The target is a putative nucleic-acid-binding protein from Thermoanaerobacteraceae, implicated in transcription termination; the sequence here may be just one of its domains. The site spans a helical surface, nearby strand and loop residues, and the acidic end of the chain.

Target sequence: MKTKKVPMRMCLGCQQMKPKKELIRIVRRAKDSGVQVDLTGKVAGRGCYICRNVDCFEKAVKLKRIEKALEIPISEEIYQQLKREVQDEE

The starting binder, a 125-residue nanobody: QVQLQESGGGLVQAGGSLRLSCAASGHTIDDIAIGWFRQAPGKEREFVGAIRGYSGRTSYADSVKDRFTISRDNAKNTVYLEMNNLKPEDTAVYYCAAADRGAYRLRNLENYDYWGQGTQVTVSS

Computed backbone of the complex, before any changes:
Amino acid sequence: MKTKKVPMRMCLGCQQMKPKKELIRIVRRAKDSGVQVDLTGKVAGRGCYICRNVDCFEKAVKLKRIEKALEIPISEEIYQQLKREVQDEE
Amino acid sequence: QVQLQESGGGLVQAGGSLRLSCAASGHTIDDIAIGWFRQAPGKEREFVGAIRGYSGRTSYADSVKDRFTISRDNAKNTVYLEMNNLKPEDTAVYYCAAADRGAYRLRNLENYDYWGQGTQVTVSS
């Protein structure tokens, strides 16, 4: 049996490495530089990640870490979508 | 490393109230999540409630959510479990546990890295 490698990414909130499946991805799309929450993990572009909890979301928002990571302003619509996604996972 | 010390357990009459404390050291409570669990004789350890340190957001097991409240005092680095309208089925050893801020699914005891030694709560009828 092939040993399974678990992909790890850093959460912008807690700044800890976490299994990618425990994180929500926000992506700046390669095709048009639009920003979206990427629930599939398949959208091409520059991504960043936050843990699926309210603490990591609030810290990342307060410290502007999503905007810094993607190098583009983040719309209120995206922040509200993220807020809903982290509440559903608690 | 986080160290946790529960206190405040004891004997109380049904319908009464009790407040447990979970004193933390080695980490500030605003940078972690704290969960409360309990274990009755002959049963598995079960989730009671939790608090996220940064937001202060709380969650509770359905069996306790109208009667128990979790709060904190950051200056004392302490989390509290206020238990009201206690029932004999609340009799158990109560544990506090700590998980890092990024921990997922706080109802799952496997996601907590550090545990206190527990404090006994006994509710007489």
């Amino acid at each position: 049996m092939k040993t399974k490698k678990v992909p790890m990414r850093m959460c912008l909130g807690c700044q800890q490495m976490k299994p990618k499946k425990e994180l929500i991805r926000i992506v700046r799309r390669a095709k048009d530089s639009g920003v979206q929450v990427d629930l599939t993990g398949k959208v091409a572009g520059r991504g960043c990640y936050i843990c699926r909890n309210v603490d990591c979301f609030e810290k990342a928002v307060k410290l502007k870490r999503i905007e810094k990571a993607l190098e583009i302003p983040i719309s209120e619509e995206i922040y509200q979508q993220l807020k809903r996604e982290v509440q559903d996972e608690e | 490393q986080v160290q946790l010390q529960e206190s405040g357990g004891g004997l109380v009459q049904a319908g009464g109230s009790l407040r447990l404390s979970c004193a933390a050291s080695g980490h500030t409570i605003d940078d972690i999540a704290i969960g409360w669990f309990r274990q009755a004789p002959g049963k598995e350890r079960e989730f009671v409630g939790a608090i996220r340190g940064y937001s202060g957001r709380t969650s509770y097991a359905d069996s306790v959510k109208d009667r128990f409240t979790i709060s904190r005092d950051n200056a004392k680095n302490t989390v509290y479990l206020e238990m009201n309208n206690l029932k004999p089925e609340d009799t158990a050893v109560y544990y506090c546990a700590a998980a890092d801020r990024g921990a997922y699914r706080l109802r799952n005891l496997e996601n907590y890295d550090y545990w206190g030694q527990g404090t006994q709560v006994t509710v007489s009828s």

Numbering is sequential along each chain and follows no antibody scheme. All structures and binding outcomes here are computed, and none is measured.

At the start, the binder's CDR2 loop centers on target Asp55, which hydrogen-bonds to the backbone of Gly53, Tyr54 and Ser55. Binder Arg52 forms a salt bridge with target Glu90. From CDR3, Asp100 pairs with target Lys18, Arg101 lies against target Cys14 and Asp55, and Tyr104 reaches target Glu89. This design is the first running best.

Step 1 puts arginine in place of Tyr104 in CDR3, and predicted affinity holds level. The tyrosine rests against target Arg52 and Glu89, hydrogen-bonding to the latter. Arginine makes a salt bridge with Glu89 but also brings positive charge close to target Arg52, so attraction and repulsion may cancel. Tyrosine stays.

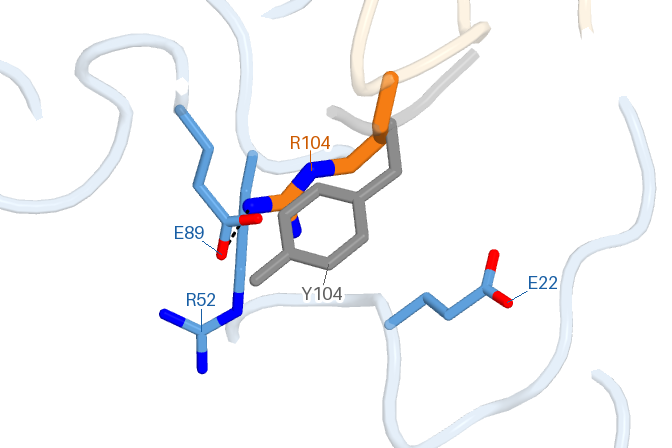
Arginine in place of Tyr104 near target Arg52 and Glu89, with the old side chain gray, the new one orange and target residues blue. Each close-up shows one of several predicted models, with close polar atoms joined by dashes; the text goes by what most predictions agree on, which may be fewer bonds.

Step 2 combines serine in place of Arg52, arginine in place of Gly102 and phenylalanine in place of Tyr104. The variant ranks lower and has no reliable pose, so any explanation rests on the old contacts. Serine cannot keep the salt bridge to target Glu90, phenylalanine lacks the hydroxyl for target Glu89, and arginine may crowd the spot where glycine skims target Cys14 and Lys18. All are dropped.

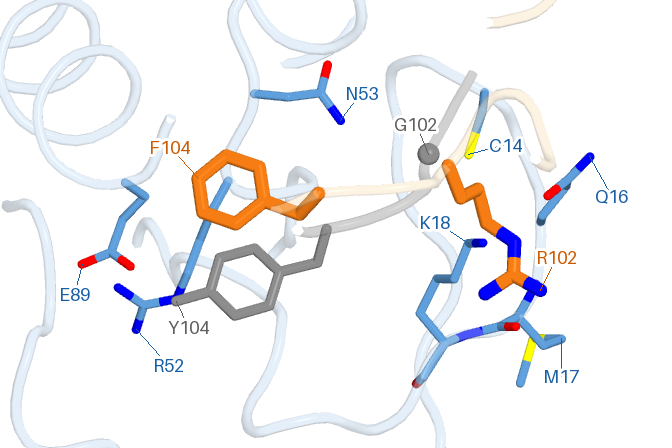
Phenylalanine in place of Tyr104 and arginine in place of Gly102, overlaid on the earlier pose near target Cys14, Lys18, Arg52 and Glu89.

With aspartate in place of Tyr54, asparagine in place of Ser55 and alanine in place of Gly56, computed binding goes down in step 3. The complex is too uncertain to read. Tyr54 normally covers target Asp55, Glu58 and Lys59, and aspartate would trade that ring for a negative charge beside acidic residues. The other substitutions may also disturb CDR2, which is left as it was.

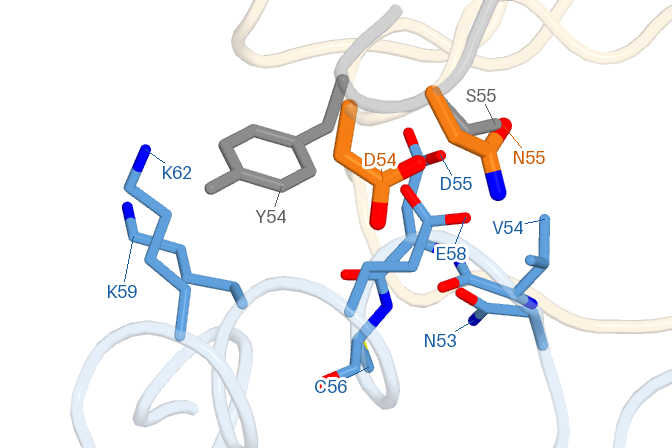
Aspartate in place of Tyr54 and asparagine in place of Ser55, overlaid on the earlier pose by target Asp55, Glu58 and Lys59.

Step 4 tries lysine in place of Arg52, alanine in place of Gly56 and asparagine in place of Gly102; predicted affinity decreases. No dependable placement emerges. Lysine keeps the charge but lacks arginine's flat tip, and may fit less well along target Asn53, Val54 and Asp55. Losing the glycines could equally strain the loops. None is kept.

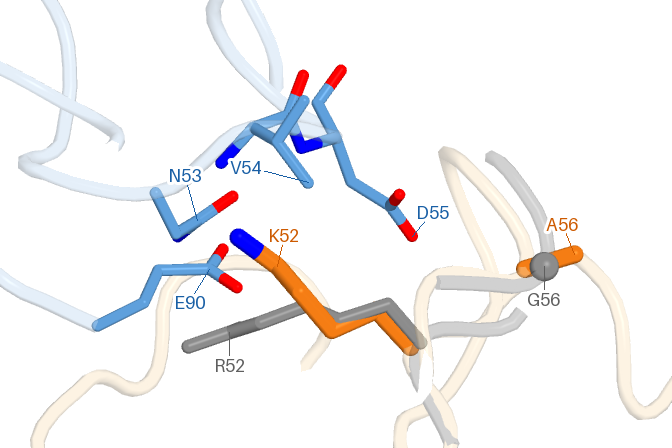
Lysine in place of Arg52 and alanine in place of Gly56, set on the earlier pose near target Asn53, Val54, Asp55 and Glu90.

Step 5 brings phenylalanine in place of Tyr54, aspartate in place of Gly102 and phenylalanine in place of Ala103, and the design ranks lower. Its orientation is unresolved. Position 54 retains a ring, whereas the small residues at 102 and 103, which only graze target Lys18 and Asn53, both grow. Crowding is plausible but not isolated, and the running best stands.

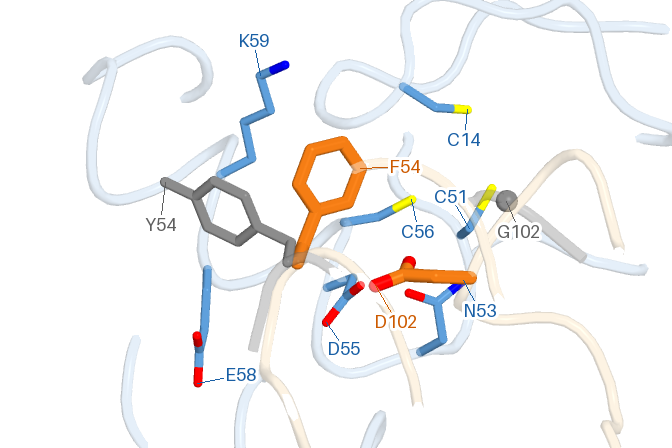
Phenylalanine in place of Tyr54 and aspartate in place of Gly102, superimposed on the earlier pose near target Cys14, Asn53, Asp55 and Lys59.

In step 6, tyrosine in place of Ser55 sends computed binding down. Serine hydrogen-bonds to target Asp55 through both its backbone and its short side chain. With tyrosine the binder finds no convincing pose, which suggests that a hydroxyl carried far out on a bulky ring cannot do the same job. Serine remains.

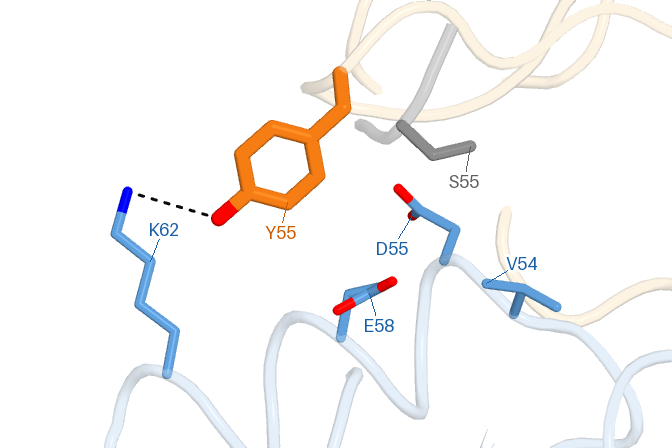
Tyrosine in place of Ser55, with target Val54, Asp55, Glu58 and Lys62.

Predicted affinity decreases in step 7, which has arginine in place of Gly53, alanine in place of Gly102 and proline in place of Tyr104. The new contacts cannot be established. Gly53 holds its backbone against target Asp55, where a long side chain may not fit, while proline constrains CDR3 and gives up the hydrogen bond to target Glu89. The set is discarded.

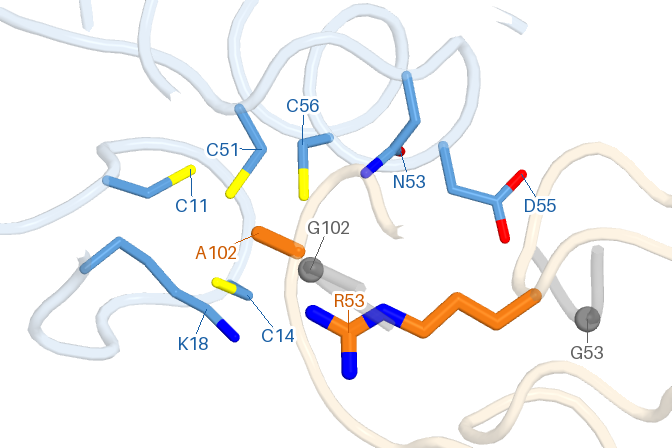
Alanine in place of Gly102 and arginine in place of Gly53, laid on the earlier pose near target Cys14, Asn53, Asp55 and Cys56.

Step 8 uses histidine in place of Arg52, arginine in place of Tyr54 and asparagine in place of Ser55. It ranks lower, with no trustworthy model of the complex. Histidine is shorter than arginine and mostly neutral, so it probably loses the salt bridge to target Glu90, and the ring and hydroxyl around target Asp55 go at the same time. Nothing carries forward.

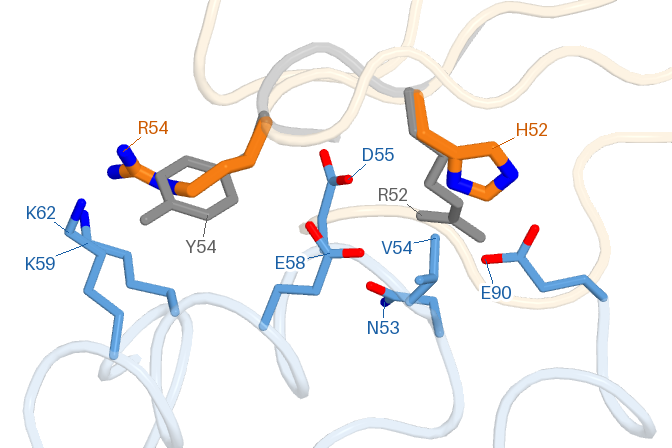
Histidine in place of Arg52 and arginine in place of Tyr54, overlaid on the earlier pose by target Asp55, Glu58, Lys59 and Glu90.

Arginine in place of Asn108, step 9, leaves computed binding essentially unchanged. Neither residue at this CDR3 position keeps steady contact with the target. Nearby, binder Arg107 comes to rest on target Glu90 while Tyr104 lets go of target Glu89, apparently an even exchange. Asparagine is retained.

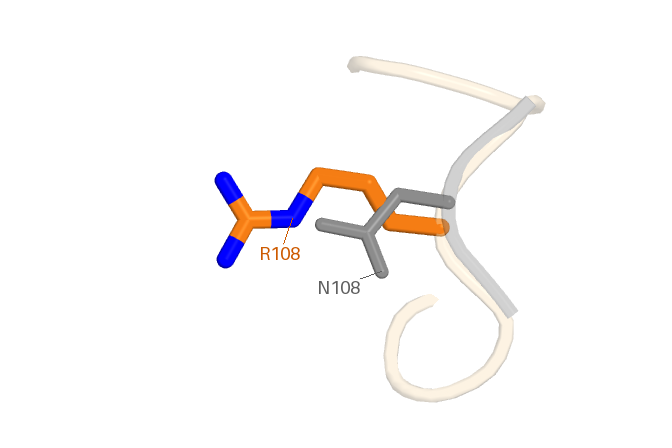
Arginine in place of Asn108, with no target residue near enough to draw.

Step 10 introduces methionine in place of Arg52, lysine in place of Arg101 and lysine in place of Tyr104, and predicted affinity decreases. The docking is uncertain. Methionine has no charge to offer target Glu90, and the lysines would put positive charge near target Lys59 and Arg52. Their separate effects are unknown, and all are set aside.

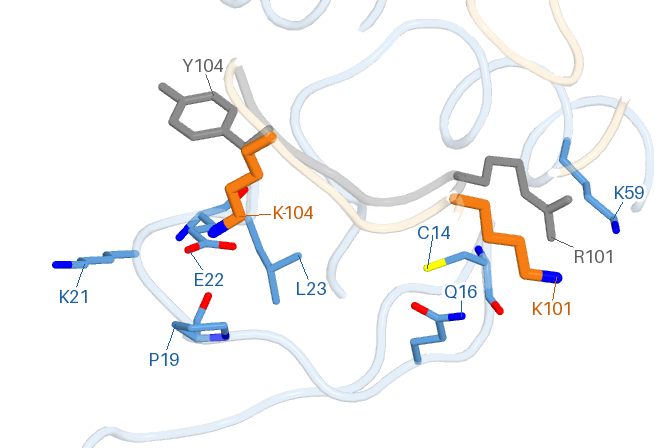
Lysine in place of both Tyr104 and Arg101, placed on the earlier pose with target Cys14, Gln16, Glu22 and Lys59.

In step 11, with methionine in place of Arg101, predicted affinity increases sharply. The arginine lies against target Cys14 and Asp55, but its charge sits close to target Lys59. Methionine preserves that packing and the backbone hydrogen bond to target Asn53, and also settles against target Cys56 and Lys59. A flexible, neutral side chain likely suits the cysteines and lysine's hydrocarbon stem while removing the repulsion. Elsewhere, binder Arg52 gains a salt bridge to target Glu89, and Tyr104 loses its hydrogen bond there. This design becomes the running best.

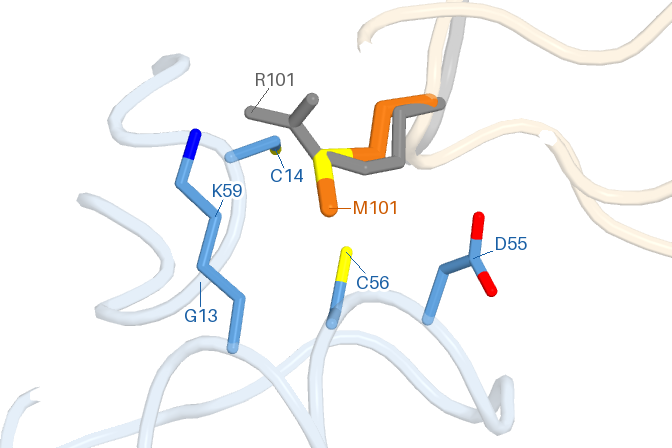
Methionine in place of Arg101 among target Cys14, Asp55, Cys56 and Lys59.

Step 12 places tyrosine in place of Arg105 in CDR3, and the design ranks lower. Arginine only brushes target Glu89, and tyrosine makes no lasting contact. Binder Arg52 also switches its salt bridge from target Glu89 to Asp88. Losing a positive charge near this acidic tail with no packing in return may explain the drop. The substitution is not kept.

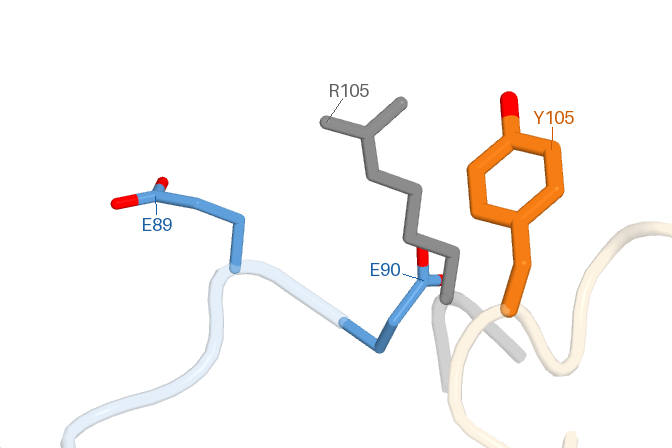
Tyrosine in place of Arg105 beside target Glu89 and Glu90.

Computed binding is about the same in step 13, with histidine in place of Gly56. Both residues lie at the fringe of target Asp55. Binder Gly102 gains a backbone hydrogen bond to target Asn53, while binder Arg52 loses target Glu89. Position 56 seems to have room, making its alanine a less likely cause in steps 3 and 4. Glycine stays.

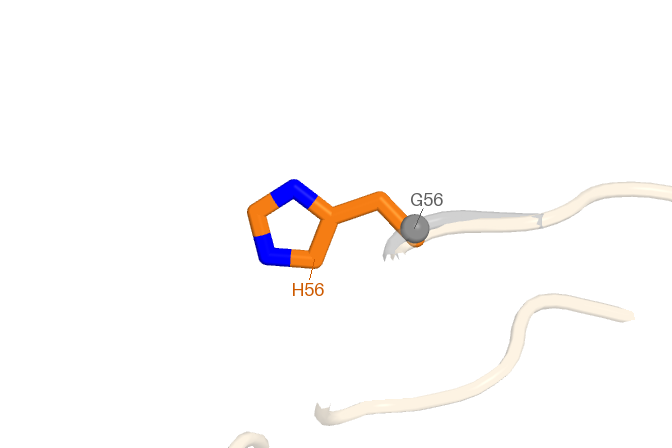
Histidine in place of Gly56, with no target residue within drawing range.

Step 14 returns to arginine in place of Asn108, now alongside Met101, and the design ranks about even. As with asparagine, no stable contact forms, so the added charge appears to have no partner. The running best is unchanged.

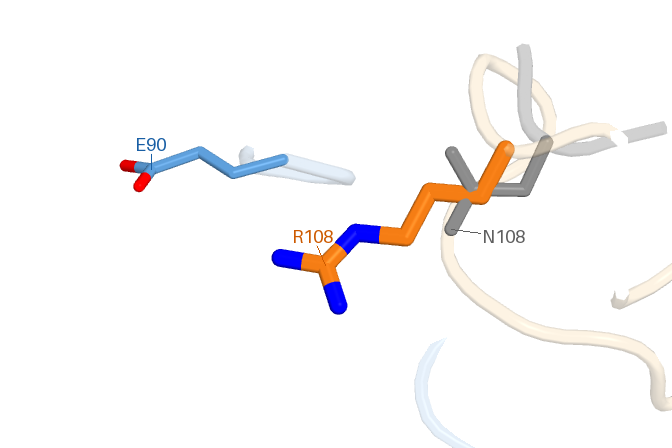
Arginine in place of Asn108, shown with target Glu90.

Step 15 joins histidine in place of Arg52, alanine in place of Arg57 and tyrosine in place of Met101. Computed binding goes down steeply, and no credible pose remains. The variant removes the arginine paired with target Glu89, shortens the side chain resting on target Val54, and puts a rigid ring where methionine fits against target Cys14 and Cys56. Any of these could contribute, and none is adopted.

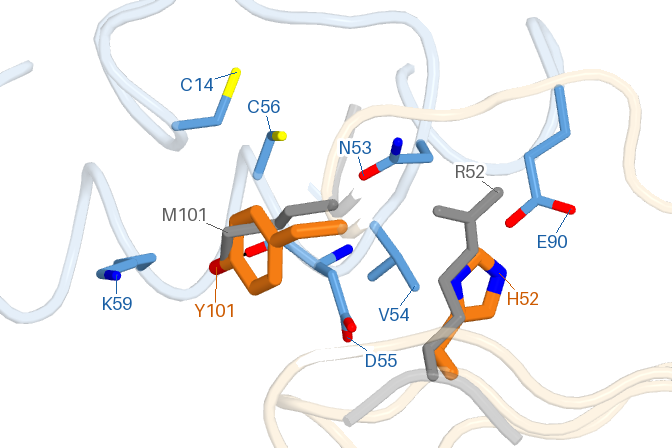
Tyrosine in place of Met101 and histidine in place of Arg52, with target Cys14, Asp55, Cys56, Lys59 and Glu90.

Step 16 combines arginine in place of Tyr104, tyrosine in place of Arg105 and arginine in place of Asn108, and the design ranks much higher. Tyr104 was down to packing against target Arg52. Arginine keeps that contact despite the like charge, hydrogen-bonds to the backbone of target Arg52 and Gln87, and leans on target Asp88. Tyr105 lies along target Asp88, Glu89 and Glu90, and Arg108, previously an asparagine out of contact, forms a salt bridge with Glu90. Binder Arg52 moves from target Glu89 to Asp88, Arg57 pairs with target Glu58, and Asp100 gains a hydrogen bond to target Gln16.

None of these substitutions helps when tried singly, although Arg104 is tested alone only on the starting design. They appear to cooperate, perhaps because the arginines hold the acidic tail where the ring can lie against it. Together they make the new running best.

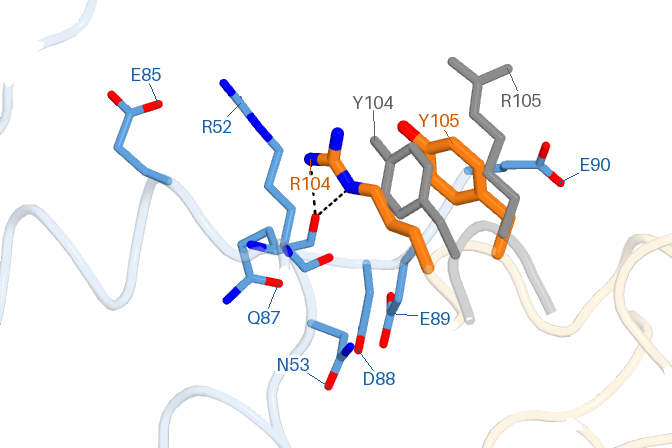
Arginine in place of Tyr104 and tyrosine in place of Arg105, with target Arg52, Gln87, Asp88, Glu89 and Glu90.

Glutamate in place of Asp31 in CDR1 has little effect on predicted affinity in step 17. Aspartate forms a salt bridge with target Lys59, whereas the longer glutamate makes no persistent contact. That pairing therefore seems to contribute little. Aspartate is retained.

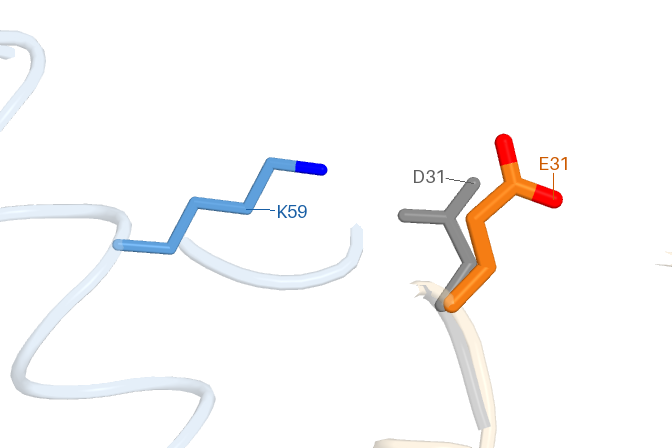
Glutamate in place of Asp31, shown with target Lys59.

Step 18 takes arginine in place of Tyr54, tyrosine in place of Ser55 and threonine in place of Asp100, and predicted affinity decreases markedly. The binder cannot be placed with confidence. Tyr55 is already unfavorable alone in step 6; here the ring over the target helix also goes, along with the carboxylate that engages target Gln16 and Lys18. The running best stands.

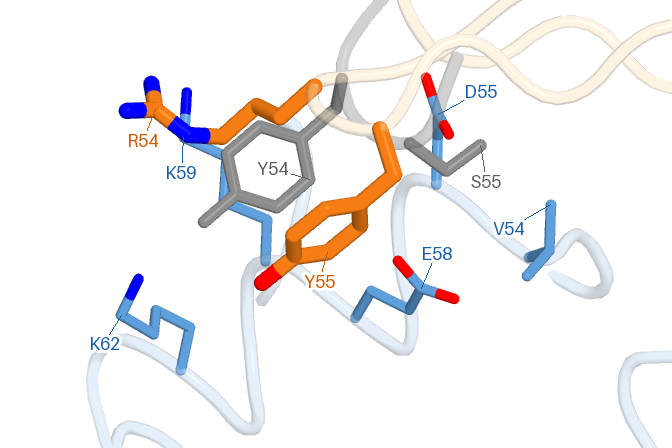
Arginine in place of Tyr54 and tyrosine in place of Ser55, overlaid on the earlier pose by target Asp55, Glu58 and Lys59.

The best design overall comes from step 16 and carries Met101, Arg104, Tyr105 and Arg108. It ranks far above the start, with a confidently predicted interface.

Final sequence: QVQLQESGGGLVQAGGSLRLSCAASGHTIDDIAIGWFRQAPGKEREFVGAIRGYSGRTSYADSVKDRFTISRDNAKNTVYLEMNNLKPEDTAVYYCAAADMGARYLRRLENYDYWGQGTQVTVSS

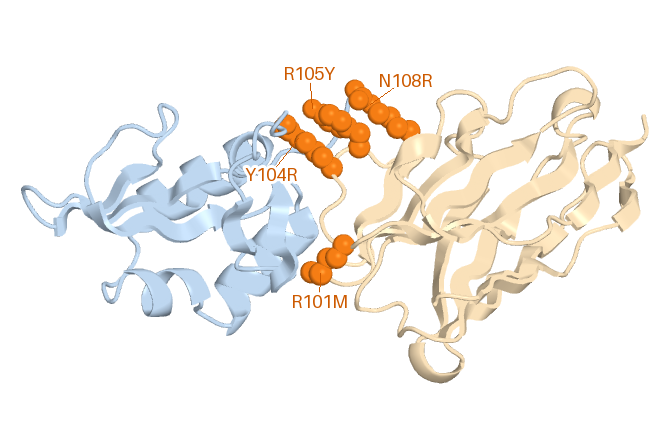
The whole final complex, with the target pale blue, the binder pale orange and side chains that differ from the start as orange spheres.

Against this target, the predictions favor a CDR2 that surrounds target Asp55 with backbone hydrogen bonds, with a small hydroxyl at binder position 55. They are also consistent with keeping Gly53, a ring at 54, arginines at 52 and 57, and an acid at 100 for target Lys18, though these are only ever changed in groups. At binder position 101 they favor a flexible, neutral side chain against target Cys14, Cys56 and Lys59. For the acidic tail, they favor arginines at 104 and 108 and tyrosine at 105, as a set. They argue against positive charge at 101, a bulky ring at 55 and tyrosine at 105 without its partners. More tentatively, they discourage enlarging Gly102 and Ala103, whose backbones hydrogen-bond to target Asn53 in the final design.